# A helical minibinder against a bacterial Sel1 repeat protein

The starting design was an 88-residue minibinder that laid two helices and their connecting loop against a bacterial Sel1 repeat family protein.

Target sequence: MRRLFAFSTVLLLAAPAWADFDDGLAAYDRGDYGTAFEEFLPLAEQGDAWPQILLGAMYYFGEGVEKDYAEAMKWYLLAAEKGNEVARVALDEIASEMTHDQIAEAQRLAAEWWEDYQSRQ

Starting binder sequence: SEETEELREEIYDFLEELGEKFISIMAKMVRKHNGPIKEQFDQLEKMEEAEEEVEENPDLSEEELEEIIEELEEVEEYFDEREEIVNQ

The two are predicted to dock like this:
């Protein structure tokens, strides 16, 4: 009988990806956002939810990148599609700070990313 | 035995509770950068290891299951301290 706790979907990182993610987290905590971005981006492009959430946060706060709410929402949308509850909370928060045009742009960016991702599988 | 089955169920219930605490803390941290995020994921790794050990080892003794619970109690203490910080 397989039993998973309610948030097991937030733990879907392969062992090699986990090591790179851990390096990114350490860099993030020490304020080395350039290194954190370089570690998180490839993992996020592979569809890993937690790296996607961290990239979203970096665009939300302007950490190592120019602040960009549409890009932040794009990454949160992709992570939320995988069932990540933190991404859902982040989505609700950021949406209240965005215009309709910004939200539409984020949704278009997420749809384009998803379409490209599926073509590469 | 009945005792080991009760302990296994307790561990799964505990992991679910801890997962909810992890999510709650992370939701606050991504909205307000306040403290080391790596350490949160270190706790999550311990939880995954505990779940895997219980799932992959159906013959764990009562003592071994109680040791896993004690490890998870340490995770809970960590999360309770973090919850206090992120809610301040």
């Amino acid at each position: 009988m397989r039993r998973l706790f309610a948030f097991s979907t937030v733990l879907l990182l392969a062992a090699p990806a986990w090591a790179d993610f851990d390096d990114g987290l350490a860099a993030y905590d020490r304020g080395d956002y350039g290194t954190a971005f370089e570690e998180f981006l490839p993992l996020a492009e592979q569809g890993d939810a937690w790296p996607q959430i961290l990239l979203g946060a970096m665009y939300y706060f302007g950490e190592g990148v120019e602040k960009d709410y549409a890009e932040a929402m794009k990454w949160y949308l992709l992570a939320a599609e995988k069932g990540n509850e933190v991404a859902r909370v982040a989505l609700d928060e950021i949406a209240s700070e965005m215009t309709h045009d910004q939200i539409a742009e984020a949704q278009r960016l997420a749809a384009e990313w998803w379409e490209d991702y599926q073509s590469r599988q | 035995s009945e005792e080991t089955e009760e302990l296994r169920e307790e561990i799964y219930d505990f992991l679910e509770e801890l997962g909810e605490k992890f999510i709650s803390i992370m939701a606050k941290m991504v909205r307000k950068h306040n403290g080391p995020i790596k350490e949160q994921f270190d706790q999550l790794e311990k939880m995954e290891e505990a779940e895997e050990e219980v799932e992959e080892n159906p013959d764990l003794s009562e003592e071994e299951l109680e040791e896993i619970i004690e490890e998870l109690e340490e995770v809970e203490e960590y999360f309770d301290e973090r919850e206090e910080i992120v809610n301040q």

On the binder's first helix, F22, I23, M26, A27 and V30 covered the target's W50, E85, V86 and V89. The loop reached the target's E93 through R31 and its Y28 through H33. On the second helix, I37, K38 and F41 met a target surface running from W18 to D29.

Every structure described here is a prediction, and every effect on binding comes from a computed interface score, with no experiment behind it.

## The second helix and the loop

The first mutant changed E to L at position 48, where the glutamate lay against the target's L11. Predicted binding was essentially unchanged, and the starting design remained the running best. The leucine met the target's F5 instead, apparently trading one peripheral contact for another.

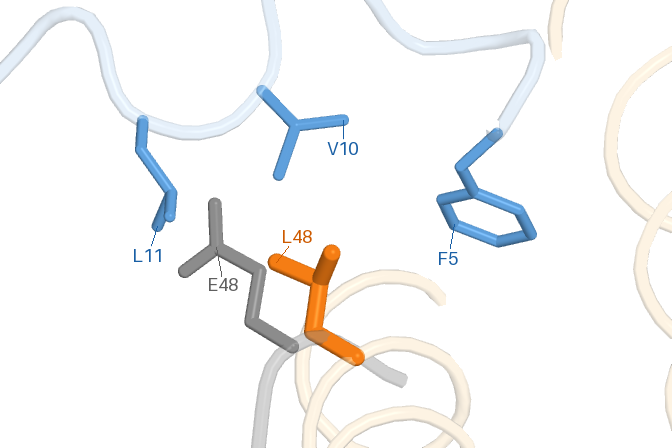
E to L at position 48 near the target's F5, V10 and L11, with the old side chain in gray, the new one in orange and target residues in blue. These views use one predicted model apiece and draw its polar contacts as dashes; the discussion ignores those that don't recur across predictions.

Next came H to K at position 33, replacing a histidine that rested against the target's Y28 and hydrogen-bonded to it. The score was about level, and the substitution was set aside. The lysine still touched Y28 and also reached the target's F61, hydrogen-bonded to its Y33 and formed a salt bridge with its E63. These gains may simply have offset the lost hydrogen bond.

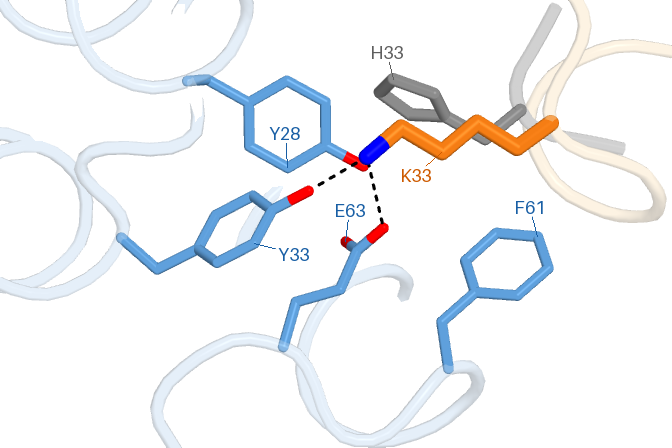
H to K at position 33, with the target's Y28, Y33, F61 and E63.

E to Q at position 9 was paired with K to I at position 38. E9 had no lasting contact, whereas K38 formed a salt bridge with the target's D22 and lay along its L25 and A26. This mutant was predicted to bind far more weakly. Q9 stayed out of contact, and I38 kept L25 and a backbone hydrogen bond to the target's D29 but lost A26 and the salt bridge. The missing charge was the likeliest cause, though it was not tested alone.

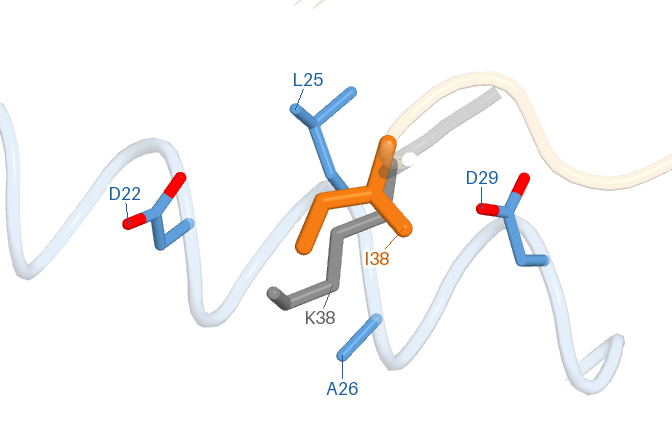
K to I at position 38, with the target's D22, L25, A26 and D29.

The same lysine was replaced in a mutant combining K to D at position 38 with A to N at position 27, where the alanine touched the target's V89. The pair was expected to hurt severely. No reliable placement of the binder emerged, so its contacts could not be read. Plausibly the aspartate repelled the target's D22, and the polar asparagine may have fitted poorly against valine.

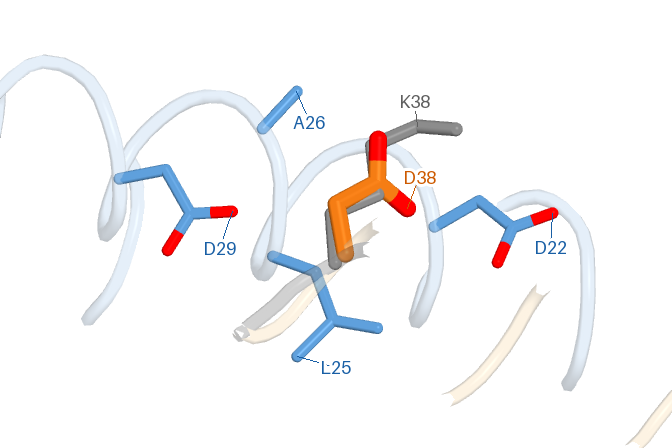
K to D at position 38, with the target's D22, L25, A26 and D29.

## Along the two helices

On the first helix, L to F at position 15 came with F to L at position 22. L15 had no persistent partner, while F22 lay against the target's W50. The modelled interaction got weaker. F15 only brushed the target's L4, F5 and F7, and L22 met F7 in place of W50. Giving up an aromatic partner for the tryptophan may have contributed, as may the loss of the binder's H33 hydrogen bond to Y28.

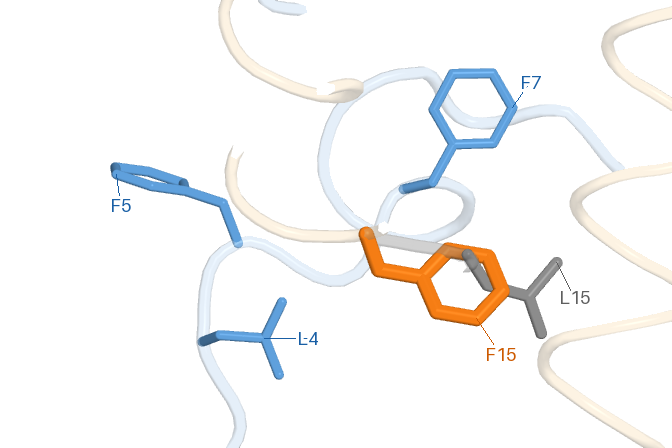
L to F at position 15, with the target's L4, F5 and F7.

E to K at position 45 reversed the charge of a residue lying against the target's W18. It was predicted to boost binding and became the running best. The lysine kept that contact, and the binder's E51 gained a hydrogen bond to the backbone of the target's L4. A positive side chain probably suited both the tryptophan ring and an acidic neighborhood where the binder's D42 already sat close to the target's D22.

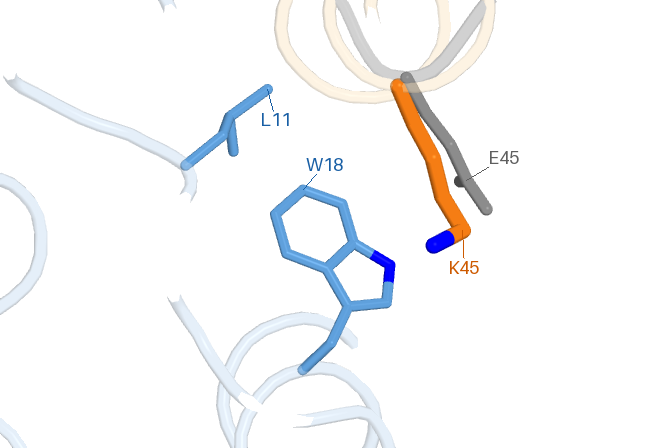
E to K at position 45, with the target's L11 and W18.

With K45 in place, P to E at position 36 altered a loop proline that just grazed the target's D29. The mutant was inferior by the score. E36 made a backbone hydrogen bond to D29, but the binder's H33 lost its bond to Y28. Placing a carboxylate beside the target's aspartate may have been unfavorable.

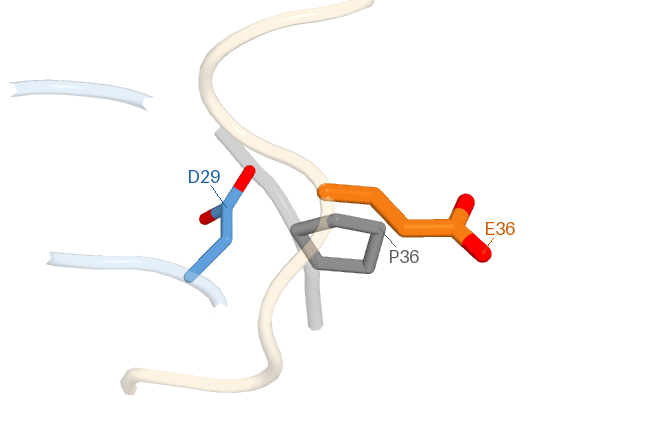
P to E at position 36, with the target's D29.

## The patch around the target's L25

Another mutant joined E to M at position 16 with F to V at position 41. E16 skimmed the target's R2 and L4, while F41 nestled among its F21, L25 and W50. Predicted binding diminished sharply. M16 found the target's F5, and V41 touched W18 and L25 but no longer F21 or W50. Valine was probably too short to span this hydrophobic patch, although the two effects were not separated.

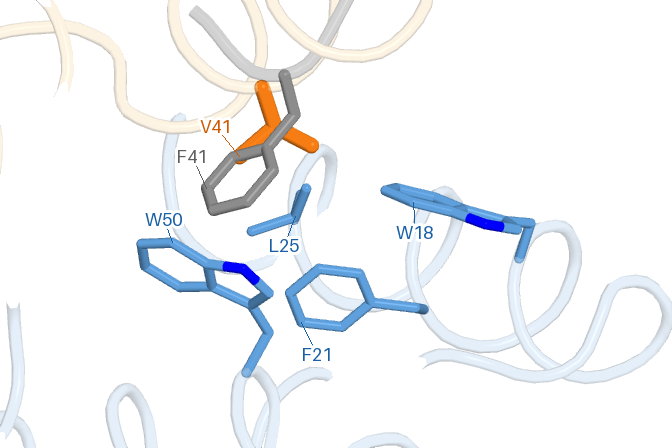
F to V at position 41, with the target's W18, F21, L25 and W50.

F to W at position 41 put a larger ring in the same patch, together with I to T at position 23, where isoleucine touched the target's W50, E85 and V86. The combination was expected to hurt. W41 kept the phenylalanine's partners and hydrogen-bonded to the target's D22, but the binder's K38 lost its salt bridge to that aspartate, and T23 lost W50. Either loss could have outweighed the new bond.

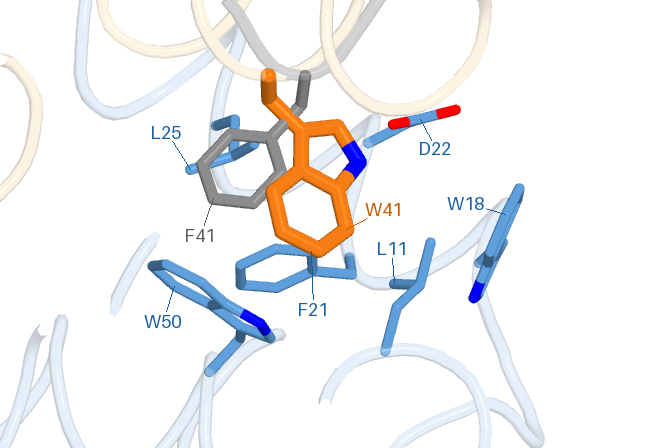
F to W at position 41, with the target's W18, F21, D22, L25 and W50.

I to A at position 37 was tested with D to F at position 42. The isoleucine lay against the target's Y28 and made a backbone hydrogen bond to D29, while the aspartate sat near the like-charged D22 of the target. The mutant was predicted to bind more weakly. A37 retained only the backbone bond, and F42 found no stable partner. Any relief of repulsion seemed too small to repay the lost hydrophobic contact.

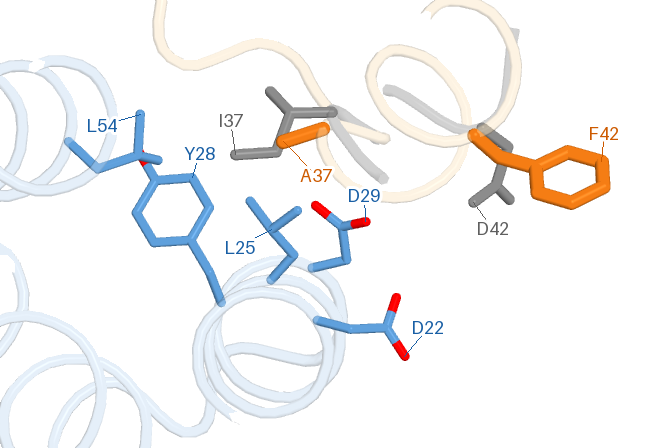
I to A at position 37 and D to F at position 42, with the target's D22, L25, Y28, D29 and L54.

## The turn out of the first helix

R to H at position 31 was combined with K to R at position 32. In the running best, R31 formed a salt bridge with the target's E93, and K32 lightly touched its F61. The modelled interaction got stronger, and both substitutions were carried forward. H31 settled among the target's Y60, Y76, A90 and I94, hydrogen-bonding to Y76 and E93, while R32 still only grazed F61. The contacts pointed to the histidine, a compact ring offering both packing and polar bonds, but neither change was tried alone.

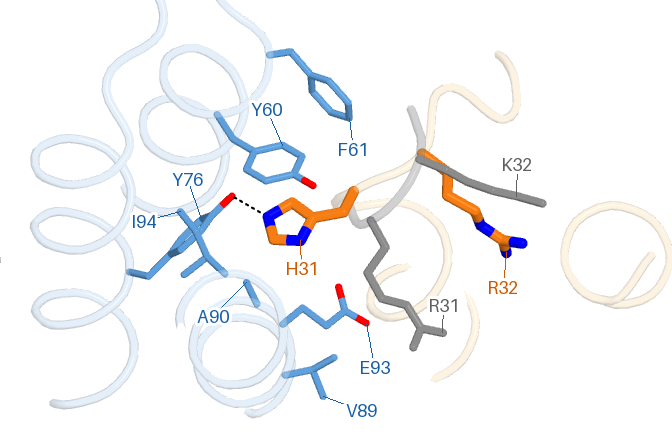
R to H at position 31 and K to R at position 32, with the target's Y60, F61, Y76, A90, E93 and I94.

Two conservative substitutions followed, V to I at position 30 and K to R at position 45. The valine touched the target's V86 and A90, and the lysine its W18. The score hardly moved, and neither was kept. I30 additionally reached the target's I53, and R45 stayed on W18, suggesting some latitude as long as the chemistry was preserved.

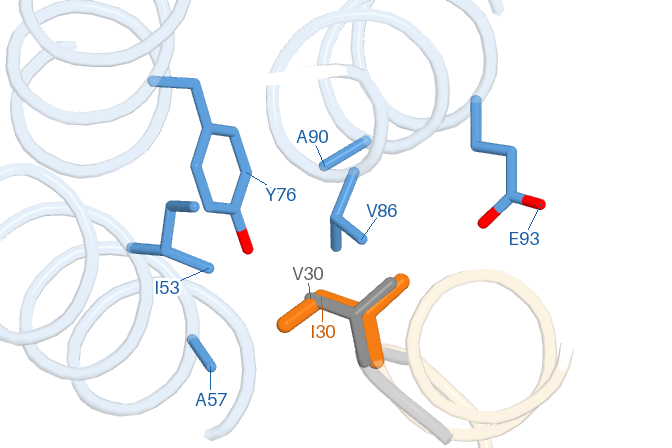
V to I at position 30, with the target's I53, V86 and A90.

## The middle of the second helix and its neighbors

I to H at position 37 came with L to P at position 44. I37 now rested on the target's L25, with its backbone bonded to D29, and L44 made glancing contact with the target's L11. The result was far inferior by the score. H37 merely brushed D29, and P44 skimmed the target's F7. Proline probably disturbed the helix, compounding the loss of the isoleucine's contacts.

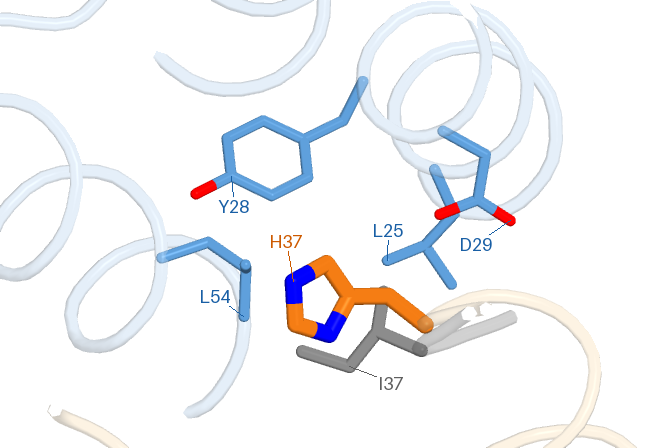
I to H at position 37, with the target's L25, Y28, D29 and L54.

F to M at position 41 was then tried alone, again replacing the ring among the target's F21, L25 and W50. It was predicted to diminish binding. Methionine kept L25 and W50 but exchanged F21 for W18, and farther away the binder's H31 lost its hydrogen bond to Y76. A flexible chain apparently seated the binder less well than the flat ring.

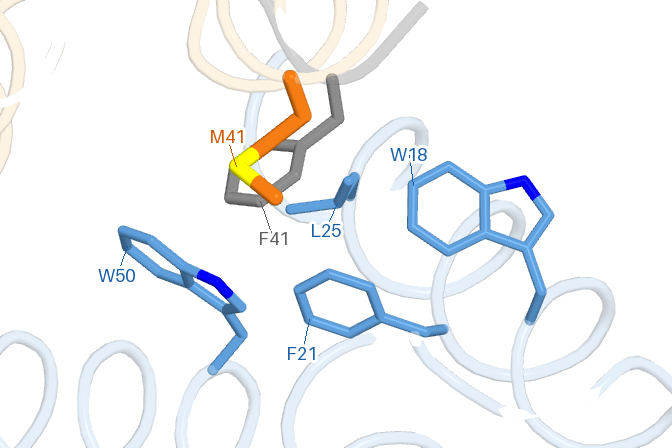
F to M at position 41, with the target's W18, F21, L25 and W50.

G to F at position 19 was paired with a return of H to K at position 33. The glycine scarcely reached the target's F7, and the histidine by now touched its F61 and hydrogen-bonded to E63. This mutant was predicted to bind more tightly and became the running best. F19 met the target's V10, K33 kept F61 and formed a salt bridge with E63, and the binder's R32 gained one with E93. Since K33 alone had been neutral, the added hydrophobic bulk at 19 was a plausible contributor, but the background had changed and the credit remained uncertain.

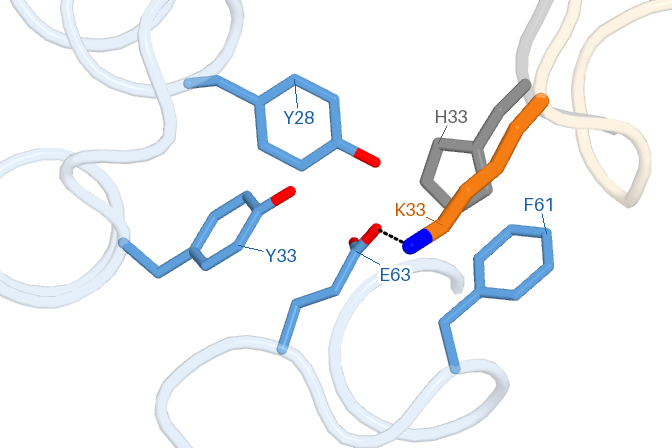
H to K at position 33, with the target's Y28, Y33, F61 and E63.

From there, R to H at position 32 removed the arginine paired with the target's E93, and F to L at position 41 replaced the ring against its F21, L25 and W50. The modelled interaction got much weaker. H32 only grazed F61, while L41 kept the same neighbors, and the bond from the binder's H31 to Y76 disappeared. Lost charge pairing and a less complete fit at 41 may both have counted.

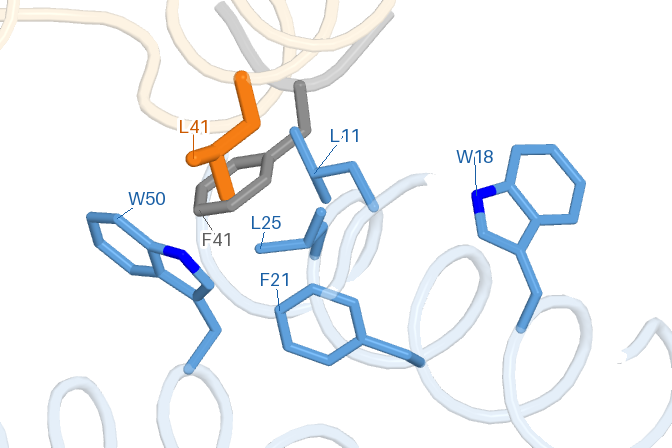
F to L at position 41, with the target's W18, F21, L25 and W50.

F to M at position 41 reappeared with L to F at position 44. F41 held its usual patch, and L44 had no consistent contact. The pair was expected to hurt badly. M41 lost the target's F21, F44 only skimmed its F5 and W50, and H31 again lost its bond to Y76. An aromatic ring at 44 evidently did not stand in for the one at 41.

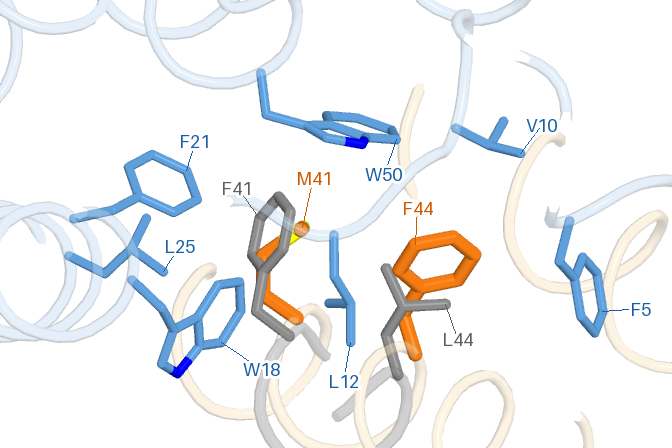
F to M at position 41 and L to F at position 44, with the target's F5, W18, F21, L25 and W50.

L to I at position 15 was combined with P to G at position 36. The leucine had no regular partner, and the proline lay against the target's D29. Predicted binding stayed about the same, and the running best stood. I15 brushed the target's L4 and F7, G36 made a backbone hydrogen bond to D29, and the binder's R32 lost its salt bridge. These small shifts may have cancelled out.

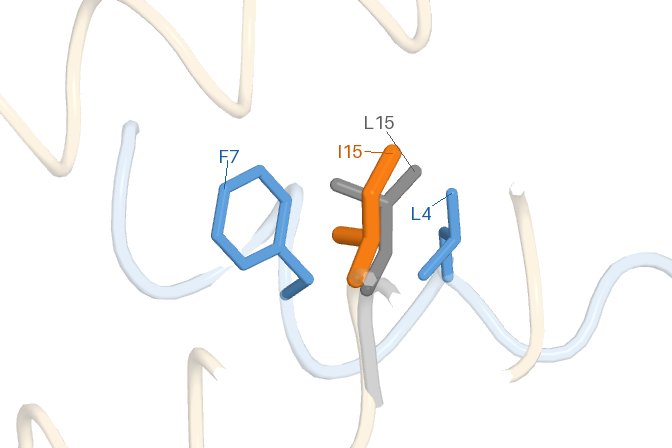
L to I at position 15, with the target's L4 and F7.

## What the target wants from a binder

The best design overall carried G to F at position 19, R to H at position 31, K to R at position 32, H to K at position 33 and E to K at position 45. It was far superior to the start by the score, and its interface was predicted with confidence.

Final binder sequence: SEETEELREEIYDFLEELFEKFISIMAKMVHRKNGPIKEQFDQLKKMEEAEEEVEENPDLSEEELEEIIEELEEVEEYFDEREEIVNQ

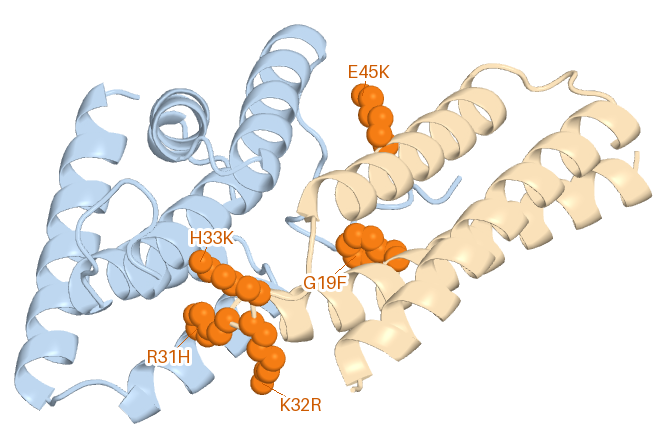
The final complex, with the target in pale blue, the binder in pale orange and the side chains that differ from the start as orange spheres.

The predictions favored a hydrophobic center built on the binder's F41, against the target's F21, L25 and W50. Every mutant replacing it scored lower, though only methionine was tested alone. Around it, the favored design kept F22, I23 and M26 against the target's W50 and I37 against its L25, Y28 and L54, with F19 reaching its V10.

At the edges, the predictions favored positive side chains on the binder: K38 for the target's D22, K33 for its E63, R32 for its E93, and lysine or arginine at 45 beside its W18. Histidine at 31 suited the pocket by the target's Y76. The models argued against acidic residues near the target's D22 and D29, small or polar replacements at binder positions 23 and 37, and proline within the second helix, though most of that evidence came from paired substitutions.